Designing a minibinder against an ANTAR domain protein

An arginine stood out on a helix of the target, an ANTAR domain-containing protein from Nocardioides, offering a long nonpolar stem and a positively charged tip. It belonged to the site covered by an 89-residue helical minibinder. All structures and binding effects described here were computed, and none was measured.

The target sequence: MIDAQRPDQAAESDATPLAIAAMEIEHLQRGMQARTVIGQAQGILMERLGMSAAQAIDYLRRVSSHSNRKLVDIARHIAETRELPTAE

The starting binder: MTRKELRKYLEAFEDNGPEAVEEMFSAEILKDILKIILKLIGFSEEEIAKIIEDILKKMKASGKYKNPYDVLEFYIEELKKIYKEKLNQ

This is the structural model for those sequences.
């Protein structure tokens, strides 16, 4: 099952407190797991654009904000395609 | 901390990863996240205070408390153990 990546899923609103606790723990785990894919995207940006690691994160934040896309999804796309994100 | 506030922090964390939101996640915020989840599991305020004290003792004994990612990983593992034990009751 695609985990409820968006916490506003209807299943959360109808779940028992214990089931909600499991969902919150899983969200924490997903945030920790996102670290690897963001690191991969950082490395690609550093190589392609000559950025520092800090600059690469700032770049991803700006693309995420301007395109209204999640930073982890932008990072995943970069890691998979090795292409730079499009500014929208 | 309210559940709505918890969702805000978890969404930012999941969407941006720990490096992108490190400045948002203070030791106090992480402790509040523990409190909310323990309350959802079904513990009273008195039980939560004791559980958090025990978690902090274990973390201090481990020596893994200077890196925010190690702290958060430690919290996640303790929550998983506690959740599993509650499920078996």
């Amino acid at each position: 099952m695609i985990d409820a990546q968006r916490p506003d899923q209807a299943a959360e609103s109808d779940a028992t407190p214990l089931a909600i606790a499991a969902m919150e723990i899983e969200h924490l785990q997903r945030g920790m797991q996102a670290r690897t894919v963001i690191g991969q995207a950082q490395g690609i940006l550093m190589e392609r654009l000559g950025m520092s690691a800090a600059q690469a994160i700032d770049y991803l934040r700006r693309v995420s904000s301007h395109s209204n896309r999640k930073l982890v999804d932008i990072a995943r796309h970069i890691a998979e395609t090795r292409e730079l994100p499009t500014a929208e | 901390m309210t559940r709505k506030e918890l969702r805000k922090y978890l969404e930012a964390f999941e969407d941006n990863g720990p490096e992108a939101v490190e400045e948002m996640f203070s030791a106090e915020i992480l402790k509040d996240i523990l409190k909310i989840i323990l309350k959802l599991i079904g513990f009273s305020e008195e039980e939560i205070a004791k559980i958090i004290e025990d978690i902090l003792k274990k973390m201090k004994a481990s020596g893994k408390y200077k890196n925010p990612y190690d702290v958060l990983e430690f919290y996640i593992e303790e929550l998983k153990k506690i959740y599993k034990e509650k499920l078996n009751q």

That arginine was the target's Arg35, and the binder's Pro18 and Tyr69 rested against it. Binder helices 1, 3 and 5 covered a hydrophobic stripe of target Leu18, Ala21, Ile25, Leu28 and Met32, bordered by the polar Glu24, His27 and Gln29. Each step was made on, and compared with, the best design so far, called the parent sequence.

The first step, F13V, was predicted to improve binding. On binder helix 1, Phe13 had lain against target Leu28, Gly31 and Met32, whereas valine only grazed Gly31, Ala34, Arg35 and Ile38. Binder Glu14 gained a salt bridge to target Lys70 and a backbone hydrogen bond to Val72, so the smaller side chain may have let the helix settle differently. The swap was kept.

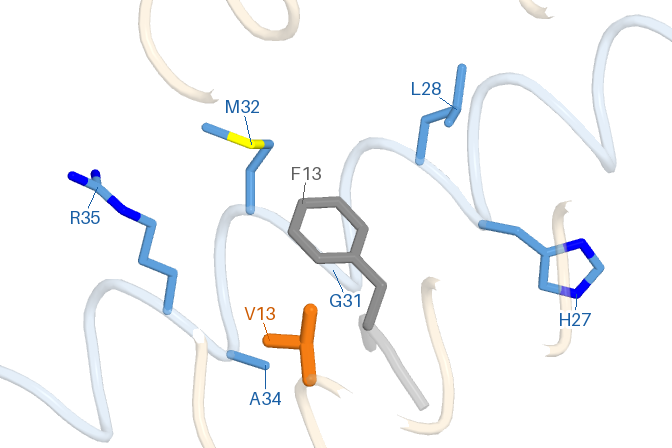
F13V near target Leu28, Gly31, Met32 and Arg35, with the old side chain gray, the new one orange and target residues blue. Here and below, any dashes link polar atoms that lie close in one sampled model; the discussion ignores those that don't recur across predictions.

With R7D+L40A, predicted affinity decreased sharply. In the parent sequence, Arg7 on helix 1 formed a salt bridge with target Glu24, and aspartate put a like charge there instead. On helix 3, Leu40 had covered target Pro17, Ile20 and Ala21, while alanine reached only Ala21. Either repulsion or lost packing could have been responsible.

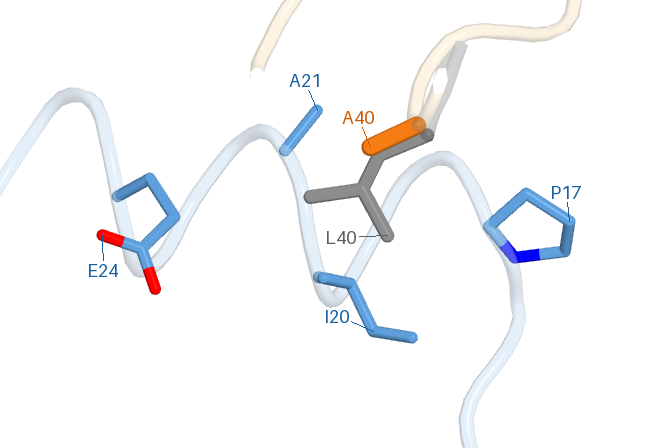
L40A beside target Pro17, Ile20, Ala21 and Glu24.

P18E+I37M was predicted to bind far worse. Pro18 on binder helix 2 had touched target Arg35 and Ile38, and Ile37 on helix 3 had met target Glu24 and Ile25. The variant could not be placed reliably on the target, so no new contacts could explain the loss.

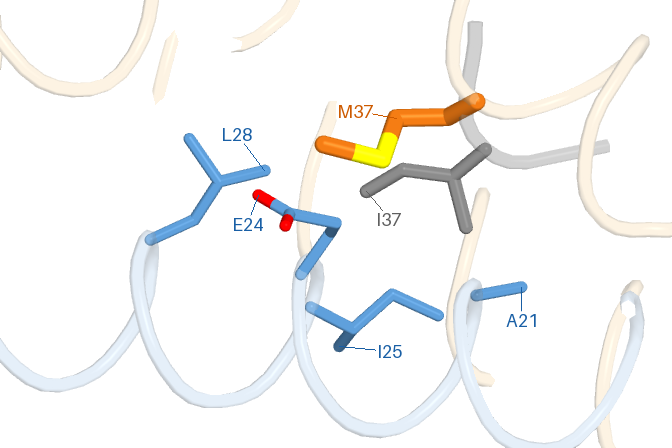
I37M among target Ala21, Glu24, Ile25 and Leu28.

L40Y left predicted binding about the same. Tyrosine covered target Pro17, Ile20 and Ala21 just as leucine had, so the ring found no new partner. The parent sequence kept leucine.

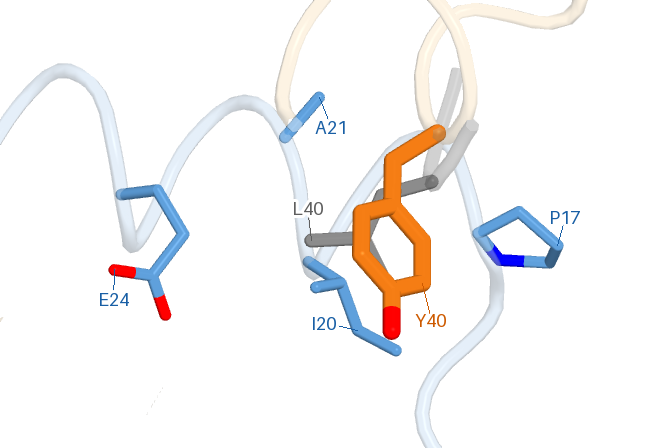
L40Y beside target Pro17, Ile20, Ala21 and Glu24.

I36L+Y69F was computed to be favorable. Binder position 36 on helix 3 made no lasting target contact in either form, and position 69 on helix 5 met target Met32 and Arg35 with or without its hydroxyl. Nearby, binder Leu72 gained contact with target Leu28, and binder Ile76 with target Met32. Helix 5 may have seated more snugly, though neither swap could be credited alone. Both were carried forward.

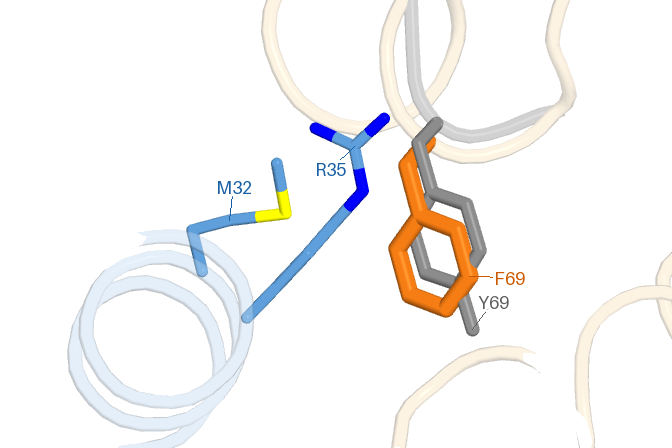
Y69F next to target Met32 and Arg35.

Predicted affinity increased with E22D+F69T. Glu22 on binder helix 2 had lacked a steady partner, but the shorter aspartate formed a salt bridge with target Arg35. Threonine preserved the ring's contacts with target Met32 and Arg35 and added a hydrogen bond to the arginine, whose charged tip now had two polar partners, a plausible source of the gain. Binder Asn16 also traded a backbone hydrogen bond to target Arg61 for a side-chain one. This became the parent sequence.

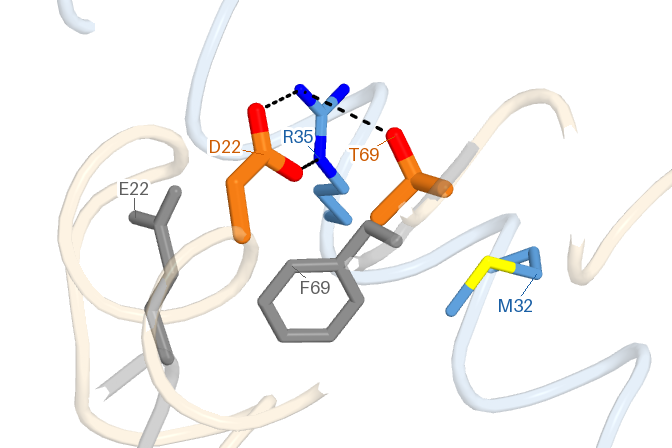
E22D+F69T with target Met32 and Arg35.

The reversal D22E was predicted to impair binding severely. Glutamate carried the same charge, yet it lost the salt bridge and merely brushed target Arg35. This step isolated binder Asp22 as important alongside Thr69, probably because one extra methylene put the carboxylate out of position.

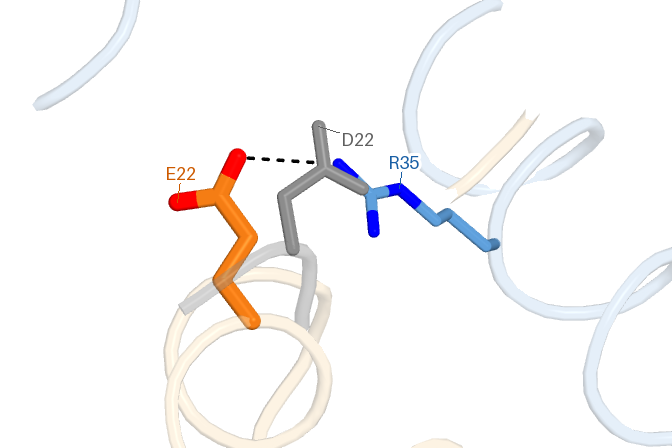
D22E opposite target Arg35.

K80Q was computed to be strongly unfavorable. Lys80 on binder helix 5 had stretched across target Ile25 and Gln29, while glutamine only skimmed Gln29. The lysine had made no salt bridge to the target, which suggested that its long hydrocarbon stem was useful as packing surface.

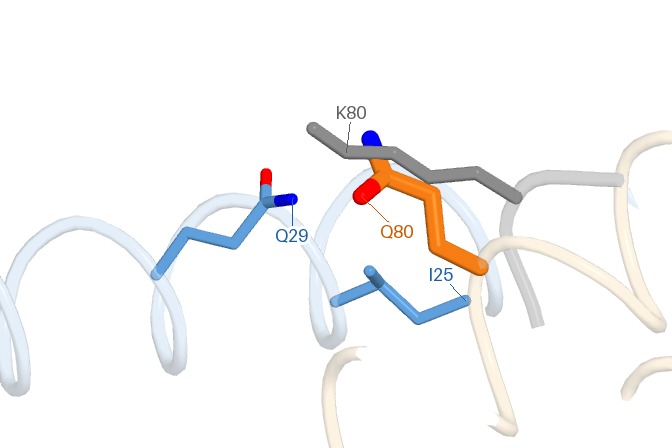
K80Q near target Ile25 and Gln29.

R3Y+L87Q was predicted to diminish binding greatly. Arg3 on binder helix 1 had leaned on target Ile20 and paired with the charge of Glu24. Tyrosine touched both, but offered a hydrogen bond in place of the salt bridge. On helix 5, glutamine gave up the hydrophobic contact between binder Leu87 and target Leu18. Either loss might have mattered.

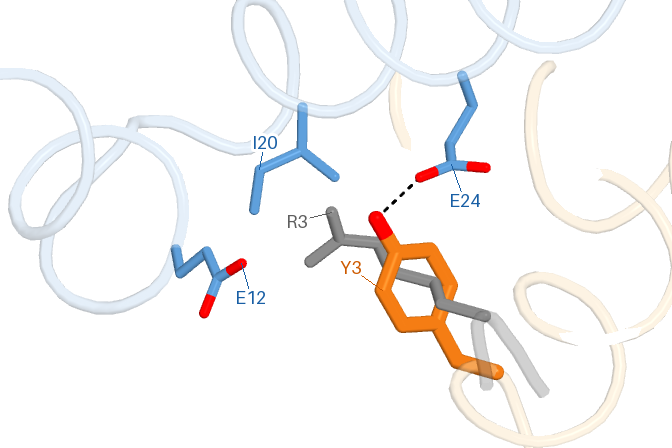
R3Y with target Glu12, Ile20 and Glu24.

L40Y, tried again on the newer parent sequence, was predicted to bind much worse. Tyrosine retained leucine's contacts with target Ile20 and Ala21 and added Pro17, so the contacts did not explain the drop. A swap that had been neutral in one background was costly in another.

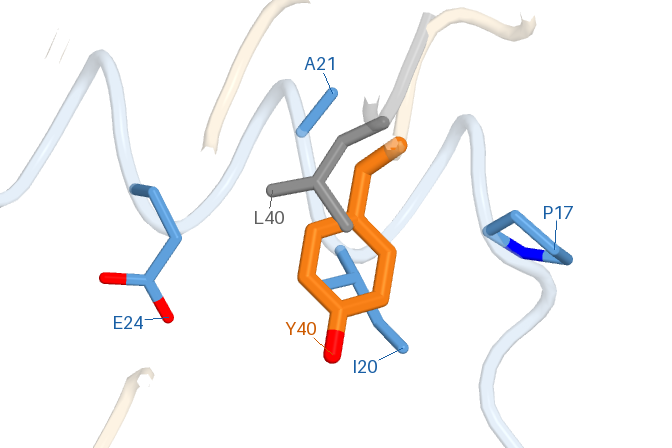
L40Y alongside target Pro17, Ile20, Ala21 and Glu24.

Predicted affinity decreased steeply with L10N+K80L. Leu10 on binder helix 1 had sat against target His27 and Leu28, and the polar asparagine lost Leu28, part of the hydrophobic stripe. Leucine at binder position 80 still met target Ile25 and Gln29. The salt bridge from binder Asp22 to target Arg35 also vanished, so the damage may have spread beyond the two swaps.

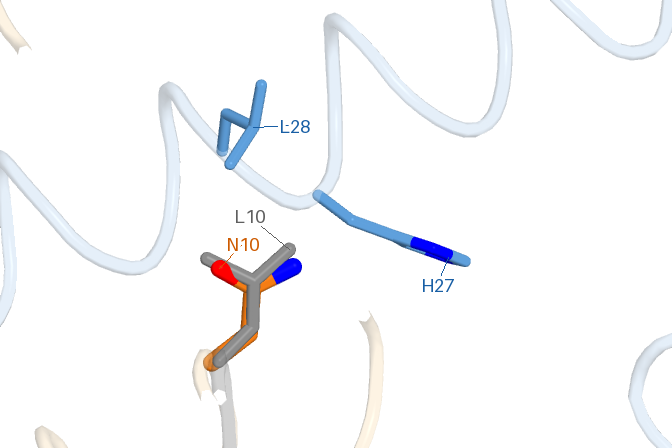
L10N facing target His27 and Leu28.

The double charge reversal R3E+E14K was computed to be highly unfavorable. Glutamate at binder position 3 lost the arginine's hold on target Ile20 and Glu24. Farther along helix 1, Lys14 placed a positive charge near target Lys70, where Glu14 had formed a salt bridge, and the backbone bond to target Val72 passed to binder Asp15. Both swaps appeared to work against the target's charge pattern.

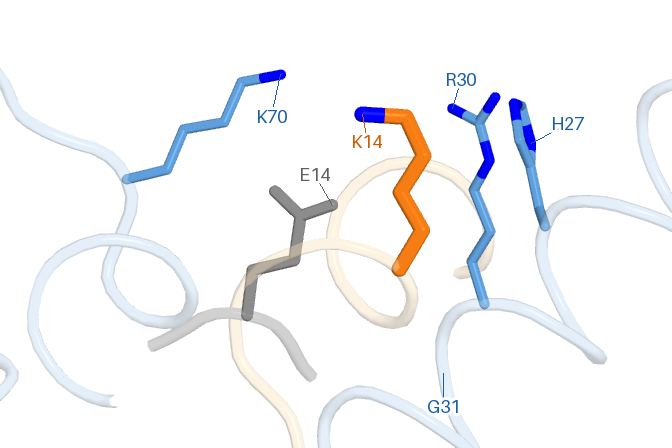
E14K near target His27, Arg30 and Lys70, with the old binder laid onto the new pose.

K86E was predicted to impair binding substantially. Lys86 on binder helix 5 had made only glancing contact with target Leu18, and glutamate made none that lasted. So small a change in contacts did not account for the result, although a longer-range charge effect was possible.

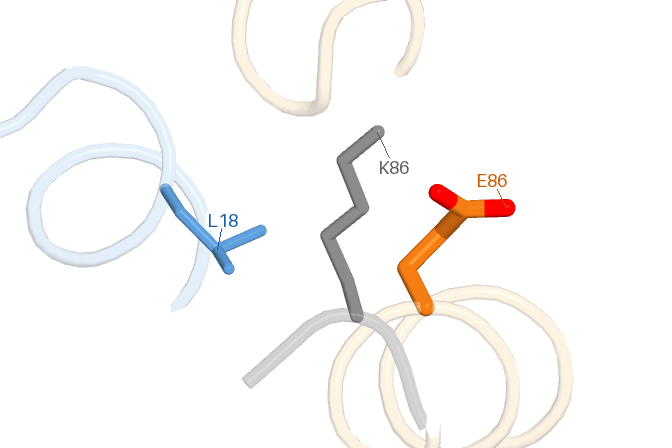
K86E near target Leu18.

I76R was predicted to bind far worse. Ile76 on binder helix 5 had nestled against target Leu28 and Gln29. Arginine kept these neighbors, reached target Ile25 and Met32, and hydrogen-bonded to Gln29 and the Ile25 backbone, while binder Lys80 lost touch with Ile25. The added contacts probably could not repay the cost of burying a bulky, charged group on the hydrophobic stripe.

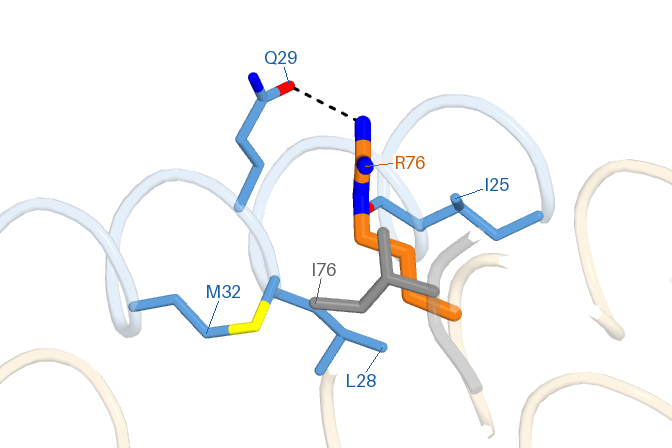
I76R among target Ile25, Leu28, Gln29 and Met32.

R3L+L79Y brought a large decrease in predicted affinity. Leucine could not reproduce the salt bridge from binder Arg3 to target Glu24, and tyrosine may have crowded target Ile25, where Leu79 of binder helix 5 had rested. These remained conjectures, since no trustworthy bound arrangement emerged.

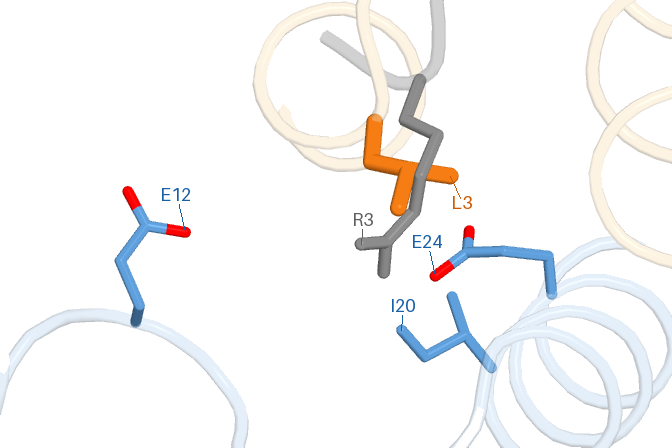
R3L with target Glu12, Ile20 and Glu24.

R3Y+K86F was predicted to diminish binding markedly. Phenylalanine made fuller contact with target Leu18 than lysine had, but tyrosine lost target Ile20 and lay against Glu24 without a salt bridge. Every replacement of binder Arg3 had fared poorly, which pointed to the value of that charge pair, though each had come with a second swap.

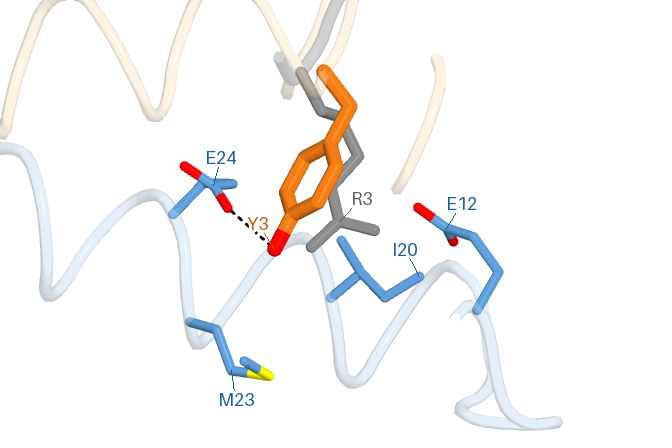
R3Y near target Glu12, Ile20, Met23 and Glu24.

I37Y was computed to be very unfavorable. The ring kept isoleucine's contacts with target Glu24 and Ile25 and extended to Leu28. On helix 1, however, binder Arg3, Leu10 and Val13 lost target Ile20, His27 and Gly31, respectively. Extra bulk on helix 3 may have nudged the neighboring helix out of place.

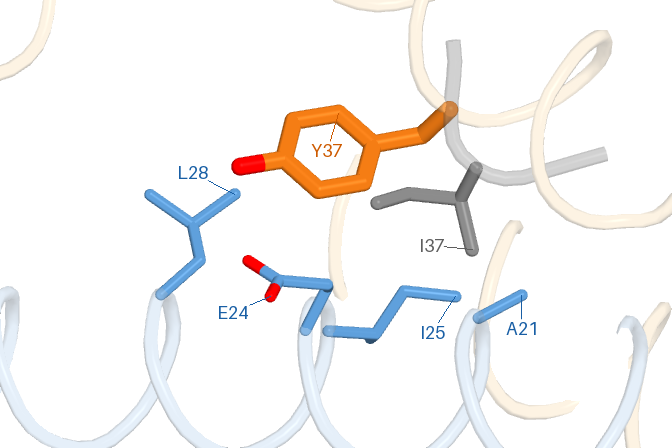
I37Y among target Ala21, Glu24, Ile25 and Leu28.

I76F+K80E was predicted to impair binding severely. Binder Ile76 and Lys80 had together covered target Ile25, Leu28 and Gln29. A rigid ring and a shorter, acidic side chain may have suited that patch poorly, but the modelled complex was too uncertain to show how.

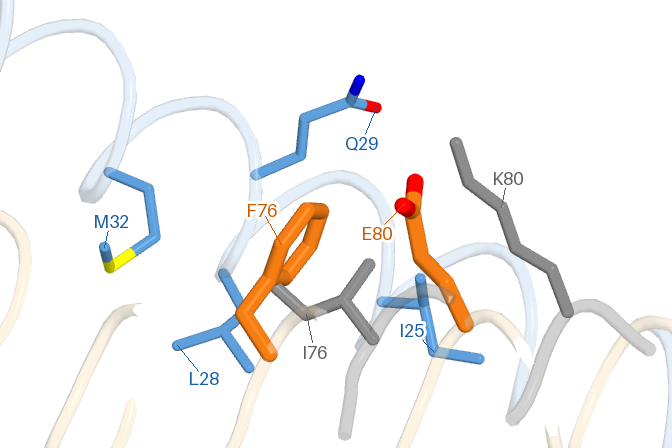
I76F+K80E beside target Ile25, Leu28, Gln29 and Met32.

The best design overall came from the sixth step and carried F13V+E22D+I36L+Y69T. It was predicted to bind far better than the starting binder, and its interface was modelled with confidence.

Its sequence: MTRKELRKYLEAVEDNGPEAVDEMFSAEILKDILKLILKLIGFSEEEIAKIIEDILKKMKASGKYKNPTDVLEFYIEELKKIYKEKLNQ

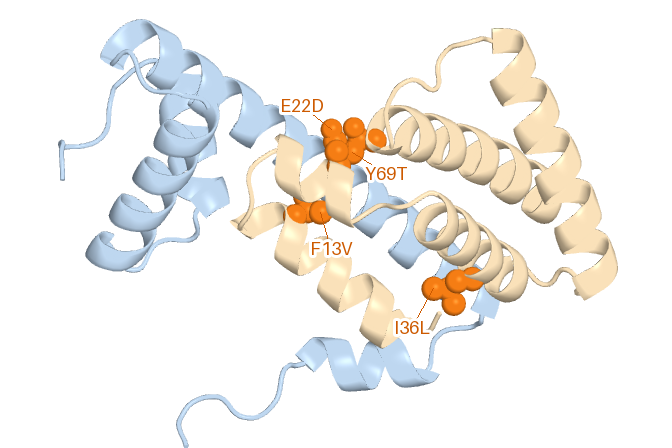
The whole final complex, with the target pale blue, the binder pale orange and side chains that differ from the start as orange spheres.

For this target, the predictions favored a binder that surrounded Arg35 with compact side chains: Val13, Pro18 and Val21 for nonpolar contact, Asp22 for a salt bridge and Thr69 for a hydrogen bond. The short acid at binder position 22 and valine in place of phenylalanine at 13 each had the support of a single swap. Toward the edges, the predictions favored complementary charges, with binder Arg3 facing target Glu24 and binder Glu14 facing target Lys70, though that evidence came from paired swaps.

Along the target's hydrophobic stripe, the favored binder used mostly medium-sized aliphatic residues, namely Leu10, Ile37, Leu40, Ile76, Leu79 and Leu87, together with Tyr83, and it kept its lysines at 80 and 86. The predictions argued against like charges near target Glu24 and Lys70, tyrosine at binder positions 37 and 40, and arginine at 76. On this stripe they favored side chains that fitted the space over larger ones that touched more of the target.